A surface that mixes acidic side chains with exposed hydrocarbon sets a binder two tasks at once. Its carboxylates need water or a polar partner, while its nonpolar groups are best covered, and the two kinds can lie side by side. This was the problem posed by a site on a phage tail assembly protein from Gammaproteobacteria, where glutamates and aspartates mingle with methionines and an isoleucine across helices and loops. The binder was a nanobody of 125 residues.

Target sequence: MKKTSVTIKLEYPIEYGEETISEIVLKRPKGKHLRKLPAEMDMDDILLFAGELSDLTPAQIDELDAADITKIQEKISGFLERGQKTGKKPKG

Starting nanobody: QVQLVESGGGSVQAGGSLRLSCAASGQTFSILDMGWFRQAPGKEREGVAALRVSTGSTYYADSVKGRFTVSLDNAKNTVYLQMNSLKPEDTALYYCAAVSLFLKNPLDPLPYTYWGQGTQVTVSA

Residues are numbered sequentially along each chain, without any antibody numbering scheme. All structures and outcomes described here were computed, and none was measured.

In the starting model, the nanobody's CDR3 loop lay against the target's Glu40 to Met43 stretch and also reached Asp45, Ile46 and Gln73. CDR1 touched the target's Glu81, and CDR2 met its Glu40. Each trial made one or two replacements in the baseline, meaning the best design up to that point, and was compared with it.

The first trial was S100D, in CDR3, where Ser100 only grazed the target's Ser77 and Glu81. The calculation strongly disfavored it, and no reliable binding pose emerged. Aspartate would have brought a negative charge close to Glu81, so repulsion is a plausible cause. The starting design remained the baseline.

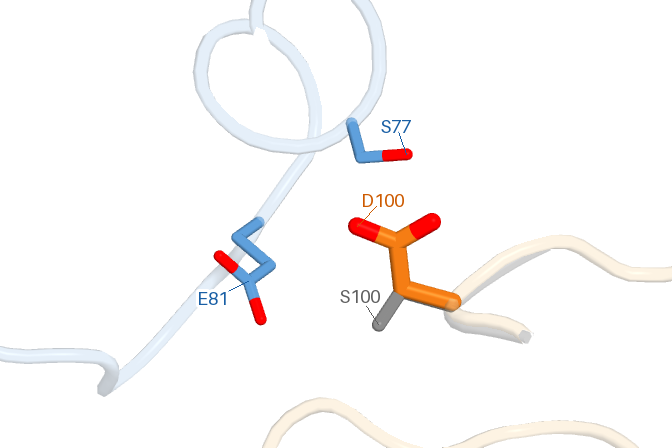
S100D near the target's Ser77 and Glu81, with the variant laid onto the earlier pose, the old side chain gray, the new one orange and target residues blue. Here and below, any dashes link polar atoms that lie close in one sampled model; the text goes by what most predictions agree on, which may be fewer bonds.

S30R/S100L changed the same serine together with Ser30 of CDR1, which lay against the target's Glu81 and hydrogen-bonded to it. The pair was predicted to improve binding and became the baseline. In a shifted pose, Arg30 formed salt bridges with the target's Glu74 and Glu81 and a hydrogen bond with Ser77, while Leu100 brushed Glu74 and Ser77. The binder's Leu101 also came to rest on Ser77, and its Tyr114 hydrogen-bonded to Glu74. A long, positive side chain suits a helix face bearing glutamates, although this trial alone could not divide the credit.

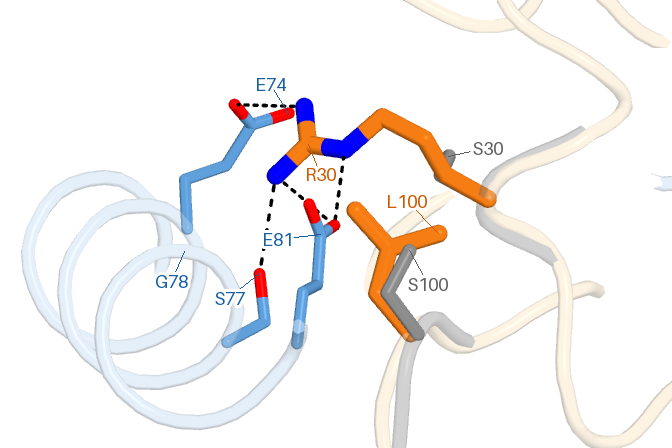
S30R/S100L beside the target's Glu74, Ser77, Gly78 and Glu81, with the old binder laid onto the new pose.

Next came P111I, at a CDR3 proline whose backbone hydrogen-bonded to the target's Gln73. The variant ranked far lower. Ile111 kept that bond and added packing against the target's Asp42, Met43 and Ile46, and the binder's Lys104 gained a salt bridge to Asp42, but its Thr113 lost touch with the target's Thr70. The contacts hardly explain so large a drop. Proline restricts the backbone, and the loop may have depended on that restraint.

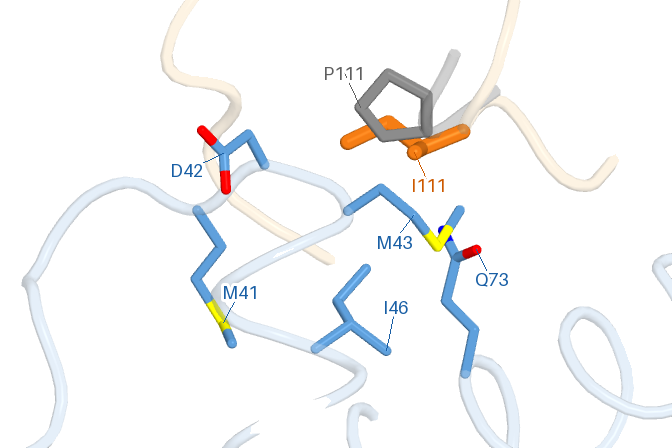
P111I with the target's Asp42, Met43, Ile46 and Gln73.

R30L/L100N replaced both the arginine that engaged the target's Glu74, Ser77 and Glu81 and the leucine that skimmed Glu74 and Ser77. The predicted effect was strongly negative, and the model could not place the binder with confidence. Leucine cannot form salt bridges, and asparagine put a polar amide where hydrocarbon had been. Either change, or both, could have been responsible.

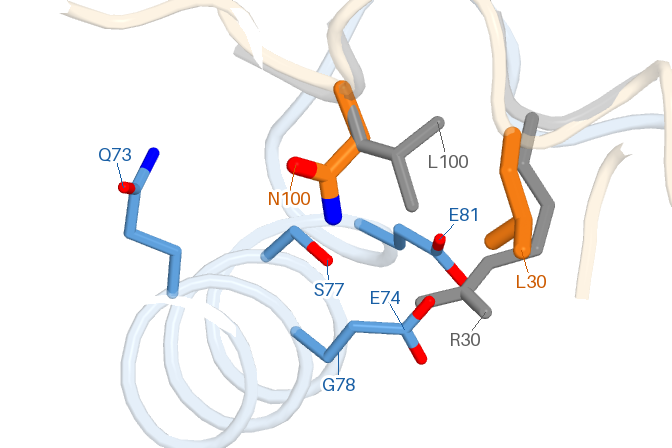
R30L/L100N near the target's Glu74, Ser77 and Glu81, with the variant laid onto the earlier pose.

R30S restored the original serine in place of that same salt-bridging arginine, leaving Leu100 as it was. This reversion was predicted to impair binding. The pose moved and Ser30 held no lasting contact with the target. The binder's Leu101 left the target's Ser77, although Tyr114 gained packing on Glu74. With position 30 changed alone, the comparison showed that arginine contributed in its own right, probably through its charge and reach.

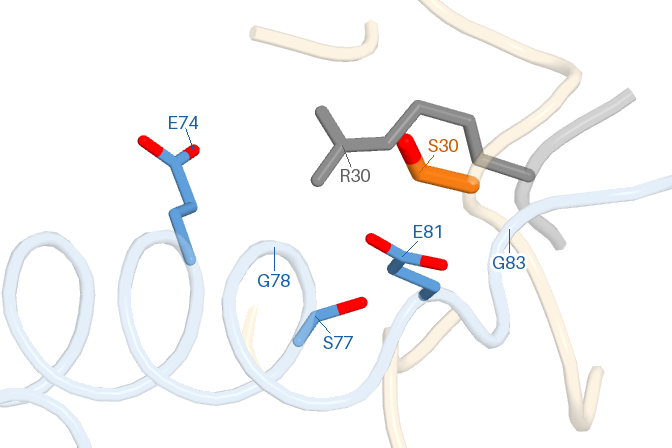
R30S with the target's Glu74, Ser77 and Glu81.

T28R put an arginine nearby in CDR1, replacing a threonine that had no persistent target contact. It ranked lower than the baseline. Arg28 found no steady partner either. Elsewhere, the binder's Leu100 gained a backbone hydrogen bond to the target's Ser77 while Leu101 lost its packing there. Extra positive charge apparently offered little without a carboxylate to pair with, though the cause of the decline was unclear.

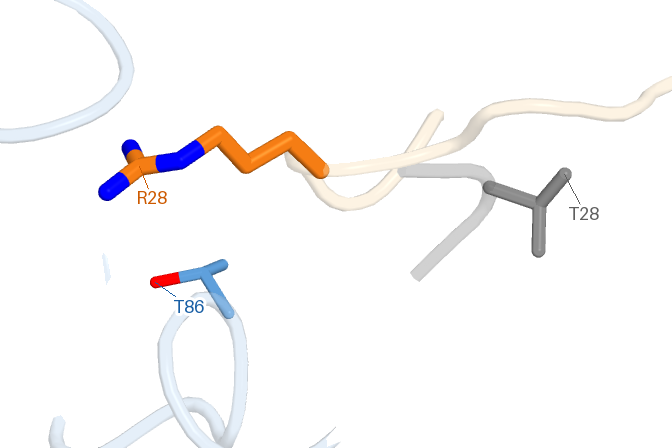
T28R and the target's Thr86, with the old binder laid onto the new pose.

In CDR2, R52L replaced the arginine that formed a salt bridge with the target's Glu40. The calculation disfavored this by a wide margin and gave no dependable pose. Leucine is shorter and uncharged, so it could not compensate the carboxylate. The salt bridge may have been an important anchor on this target loop.

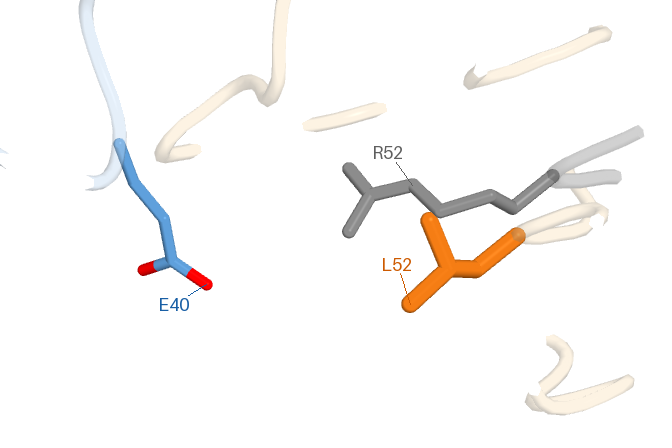
R52L beside the target's Glu40.

F102L altered a CDR3 residue that rested on the target's Glu40 and made a backbone-to-backbone hydrogen bond with Met41. The predicted effect was positive, and Leu102 was carried forward. It kept the same packing partner and the same hydrogen bond, so the contacts did not account for the gain. A smaller, more flexible side chain may simply have fitted against the target loop more easily than an aromatic ring.

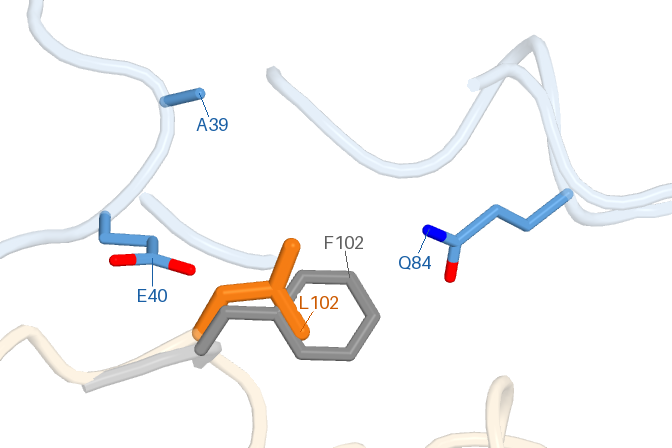
F102L with the target's Ala39, Glu40 and Gln84.

The neighboring binder residue, Leu101, packed against the target's Met41, Ile46 and Ser77, and the following trial was L101P. This was predicted to impair binding severely, with no trustworthy pose. Proline lacks the reach to cover the methionine and isoleucine as leucine did. It also constrains the backbone, here right beside the hydrogen bond made by Leu102.

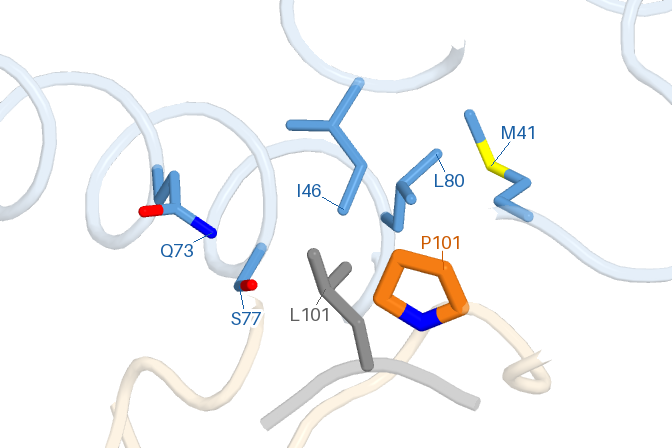
L101P among the target's Met41, Ile46, Ser77 and Leu80.

L103R changed a CDR3 leucine that made only glancing contact with the target's Glu40 and Met41. It ranked much lower, and the binder's position was left uncertain. Such slight contacts do not explain the result. The leucine may have supported the shape of its own loop, or the arginine may have brought charge too close to the target's nonpolar side chains.

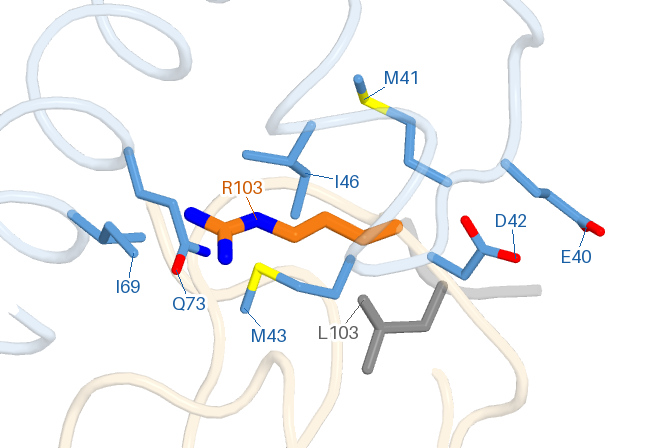
L103R near the target's Glu40, Met41, Met43 and Ile46, with the variant laid onto the earlier pose.

L101S returned to the leucine that covered the target's Met41, Ile46 and Ser77. The calculation heavily disfavored it and again produced no convincing pose. Serine does not constrain the backbone as proline does, so the simplest reading of both variants was that this position needed a sizable nonpolar side chain to cover the target's hydrophobic patch.

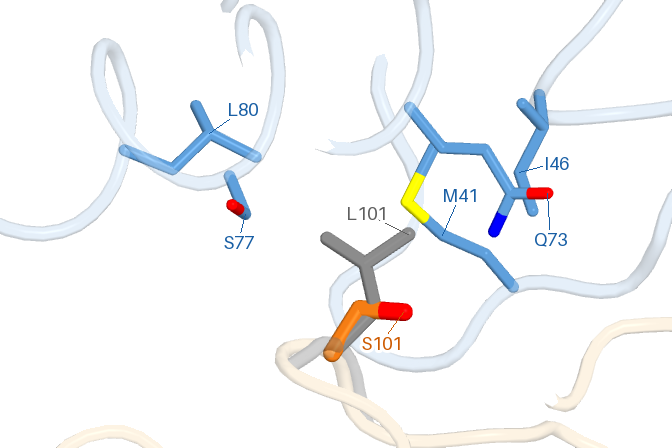
L101S near the target's Met41, Ile46, Ser77 and Leu80, with the variant laid onto the earlier pose.

L110A shortened another CDR3 leucine, which lay on the target's Met43. The predicted effect was about neutral, and the baseline kept Leu110. Alanine barely reached the methionine, which suggested that this packing had contributed little. Two leucines that each touch a methionine can evidently differ greatly in importance.

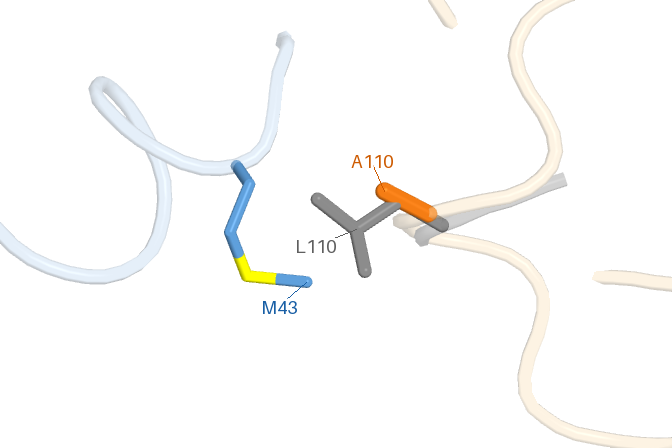
L110A beside the target's Met43.

Further along CDR3, T113I replaced a threonine that packed against the target's Thr70 and Gln73. The calculation favored it, and Ile113 joined the baseline. The partners were unchanged, but isoleucine offered an ethyl group where threonine had a hydroxyl. Polar residues such as threonine and glutamine also have hydrocarbon portions, and the larger nonpolar side chain probably covered these better.

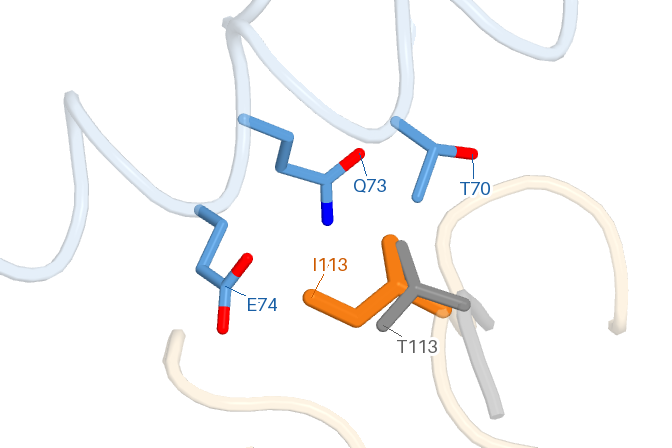
T113I with the target's Thr70, Gln73 and Glu74.

K104Y replaced a CDR3 lysine that lay along the target's Glu40, Met41 and Asp42, shared a backbone hydrogen bond with Met41 and formed a salt bridge with Asp45. The variant ranked lower. Tyr104 retained the backbone bond and the contact with Glu40, but lost the salt bridge and the remaining packing. Lysine seemed to suit this acidic stretch because its flexible chain could follow the surface and still deliver a positive charge.

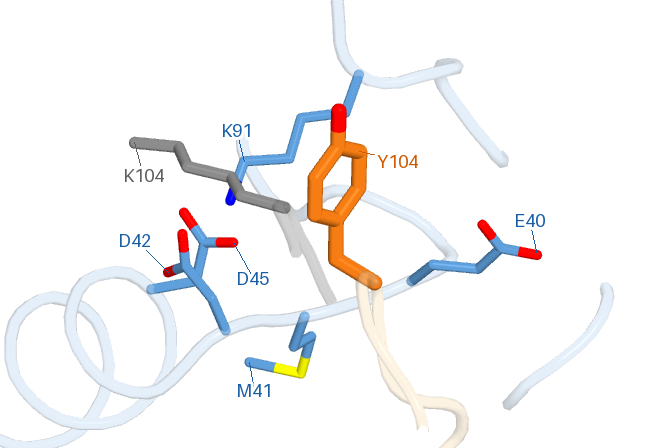
K104Y with the target's Glu40, Met41, Asp42 and Asp45.

I113L exchanged the isoleucine resting on the target's Thr70 and Gln73 for its isomer. Predicted binding was essentially unchanged, so Ile113 stayed. Leucine packed on the same residues, although the binder's Arg30 lost its hydrogen bond to the target's Ser77. Nonpolar bulk appeared to matter more at position 113 than where the side chain branched.

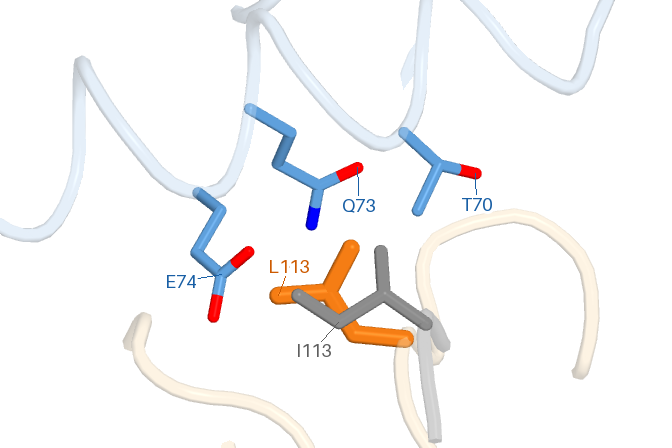
I113L with the target's Thr70, Gln73 and Glu74.

Back in CDR1, I31M changed a residue with no stable target contact. The predicted effect was large and negative. Met31 made no lasting contact either, but the adjacent Arg30 lost both its salt bridge and its packing with the target's Glu81. The binder's Leu100 gained packing on Glu74 and a backbone hydrogen bond to Ser77. Ile31 may have acted indirectly, holding CDR1 in a shape that presented the arginine to Glu81.

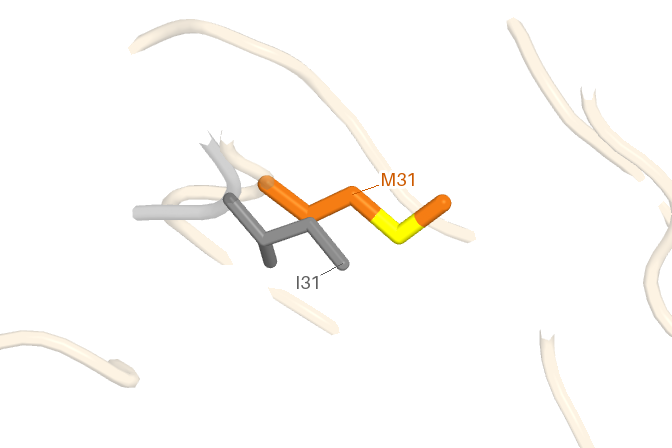
I31M, with no target residue close enough to be drawn.

P111L revisited the CDR3 proline and its backbone hydrogen bond to the target's Gln73. It was disfavored by the calculation. Leu111 preserved the bond and packed on the target's Asp42 and Met43, and the binder's Arg52 gained packing on Glu40, but Ile113 lost its contact with Gln73. Both replacements of this proline had thus added contacts while costing position 113 a partner, consistent with a role for the ring in shaping the loop.

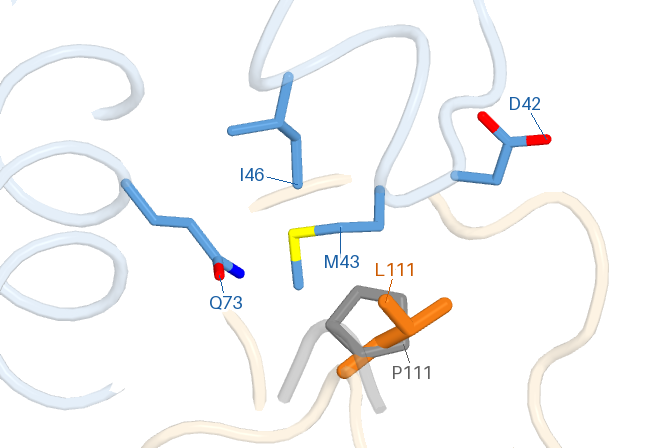
P111L with the target's Asp42, Met43, Ile46 and Gln73.

L100I moved the branch point of the CDR3 leucine that now packed on the target's Ser77. This was predicted to impair binding, and Leu100 was retained. Ile100 packed on both Glu74 and Ser77 and made a backbone hydrogen bond to Ser77, so the contacts offered no explanation. Branching next to the backbone may have been awkward at this point in the loop.

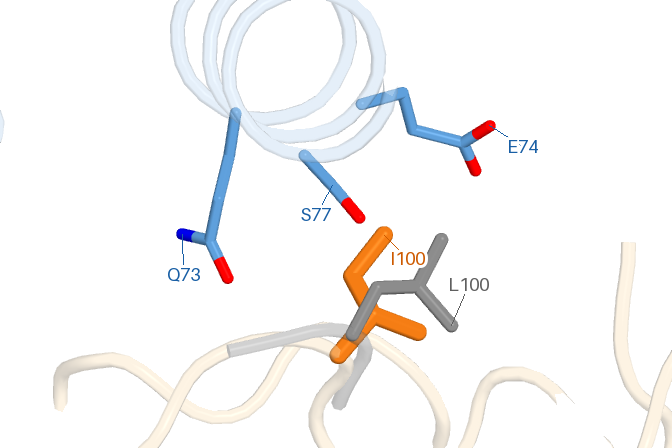
L100I with the target's Gln73, Glu74 and Ser77.

The best design overall carried S30R/S100L/F102L/T113I. It ranked far higher than the starting nanobody, although its interface was predicted with only moderate confidence.

Final nanobody: QVQLVESGGGSVQAGGSLRLSCAASGQTFRILDMGWFRQAPGKEREGVAALRVSTGSTYYADSVKGRFTVSLDNAKNTVYLQMNSLKPEDTALYYCAAVLLLLKNPLDPLPYIYWGQGTQVTVSA

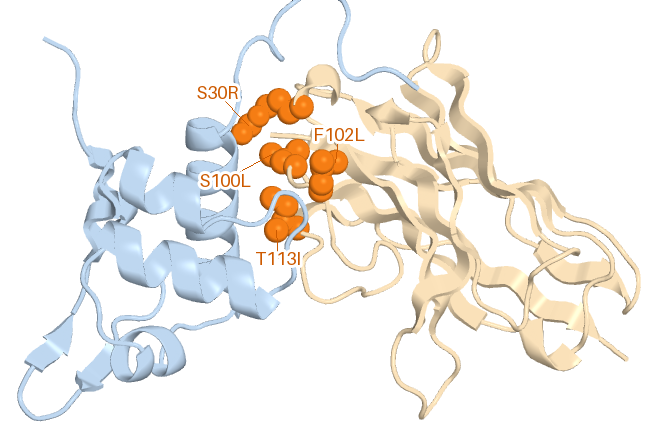
The whole final complex, with the target pale blue, the binder pale orange and the side chains that differ from the start as orange spheres.

For this target, the predictions favored positive side chains placed where they could reach particular carboxylates: the binder's Arg30 at the target's Glu74 and Glu81, Arg52 at Glu40, and Lys104 at Asp45. They also favored aliphatic packing from CDR3, above all Leu101 on the target's Met41 and Ile46. Leucine was preferred to phenylalanine at binder position 102 and to isoleucine at 100, while either isoleucine or leucine served at 113, against the target's Thr70 and Gln73. Backbone hydrogen bonds from binder positions 102 and 104 to the target's Met41 completed this arrangement, and position 110 tolerated a small side chain.

The predictions argued against removing the paired positive charges, putting aspartate at binder position 100, shrinking Leu101, or adding arginine at 28 or 103 merely because the site was acidic. They also favored keeping the binder's Ile31, Leu103 and Pro111, whose side chains touched the target little if at all but may have held the loops in the shape that the other contacts required.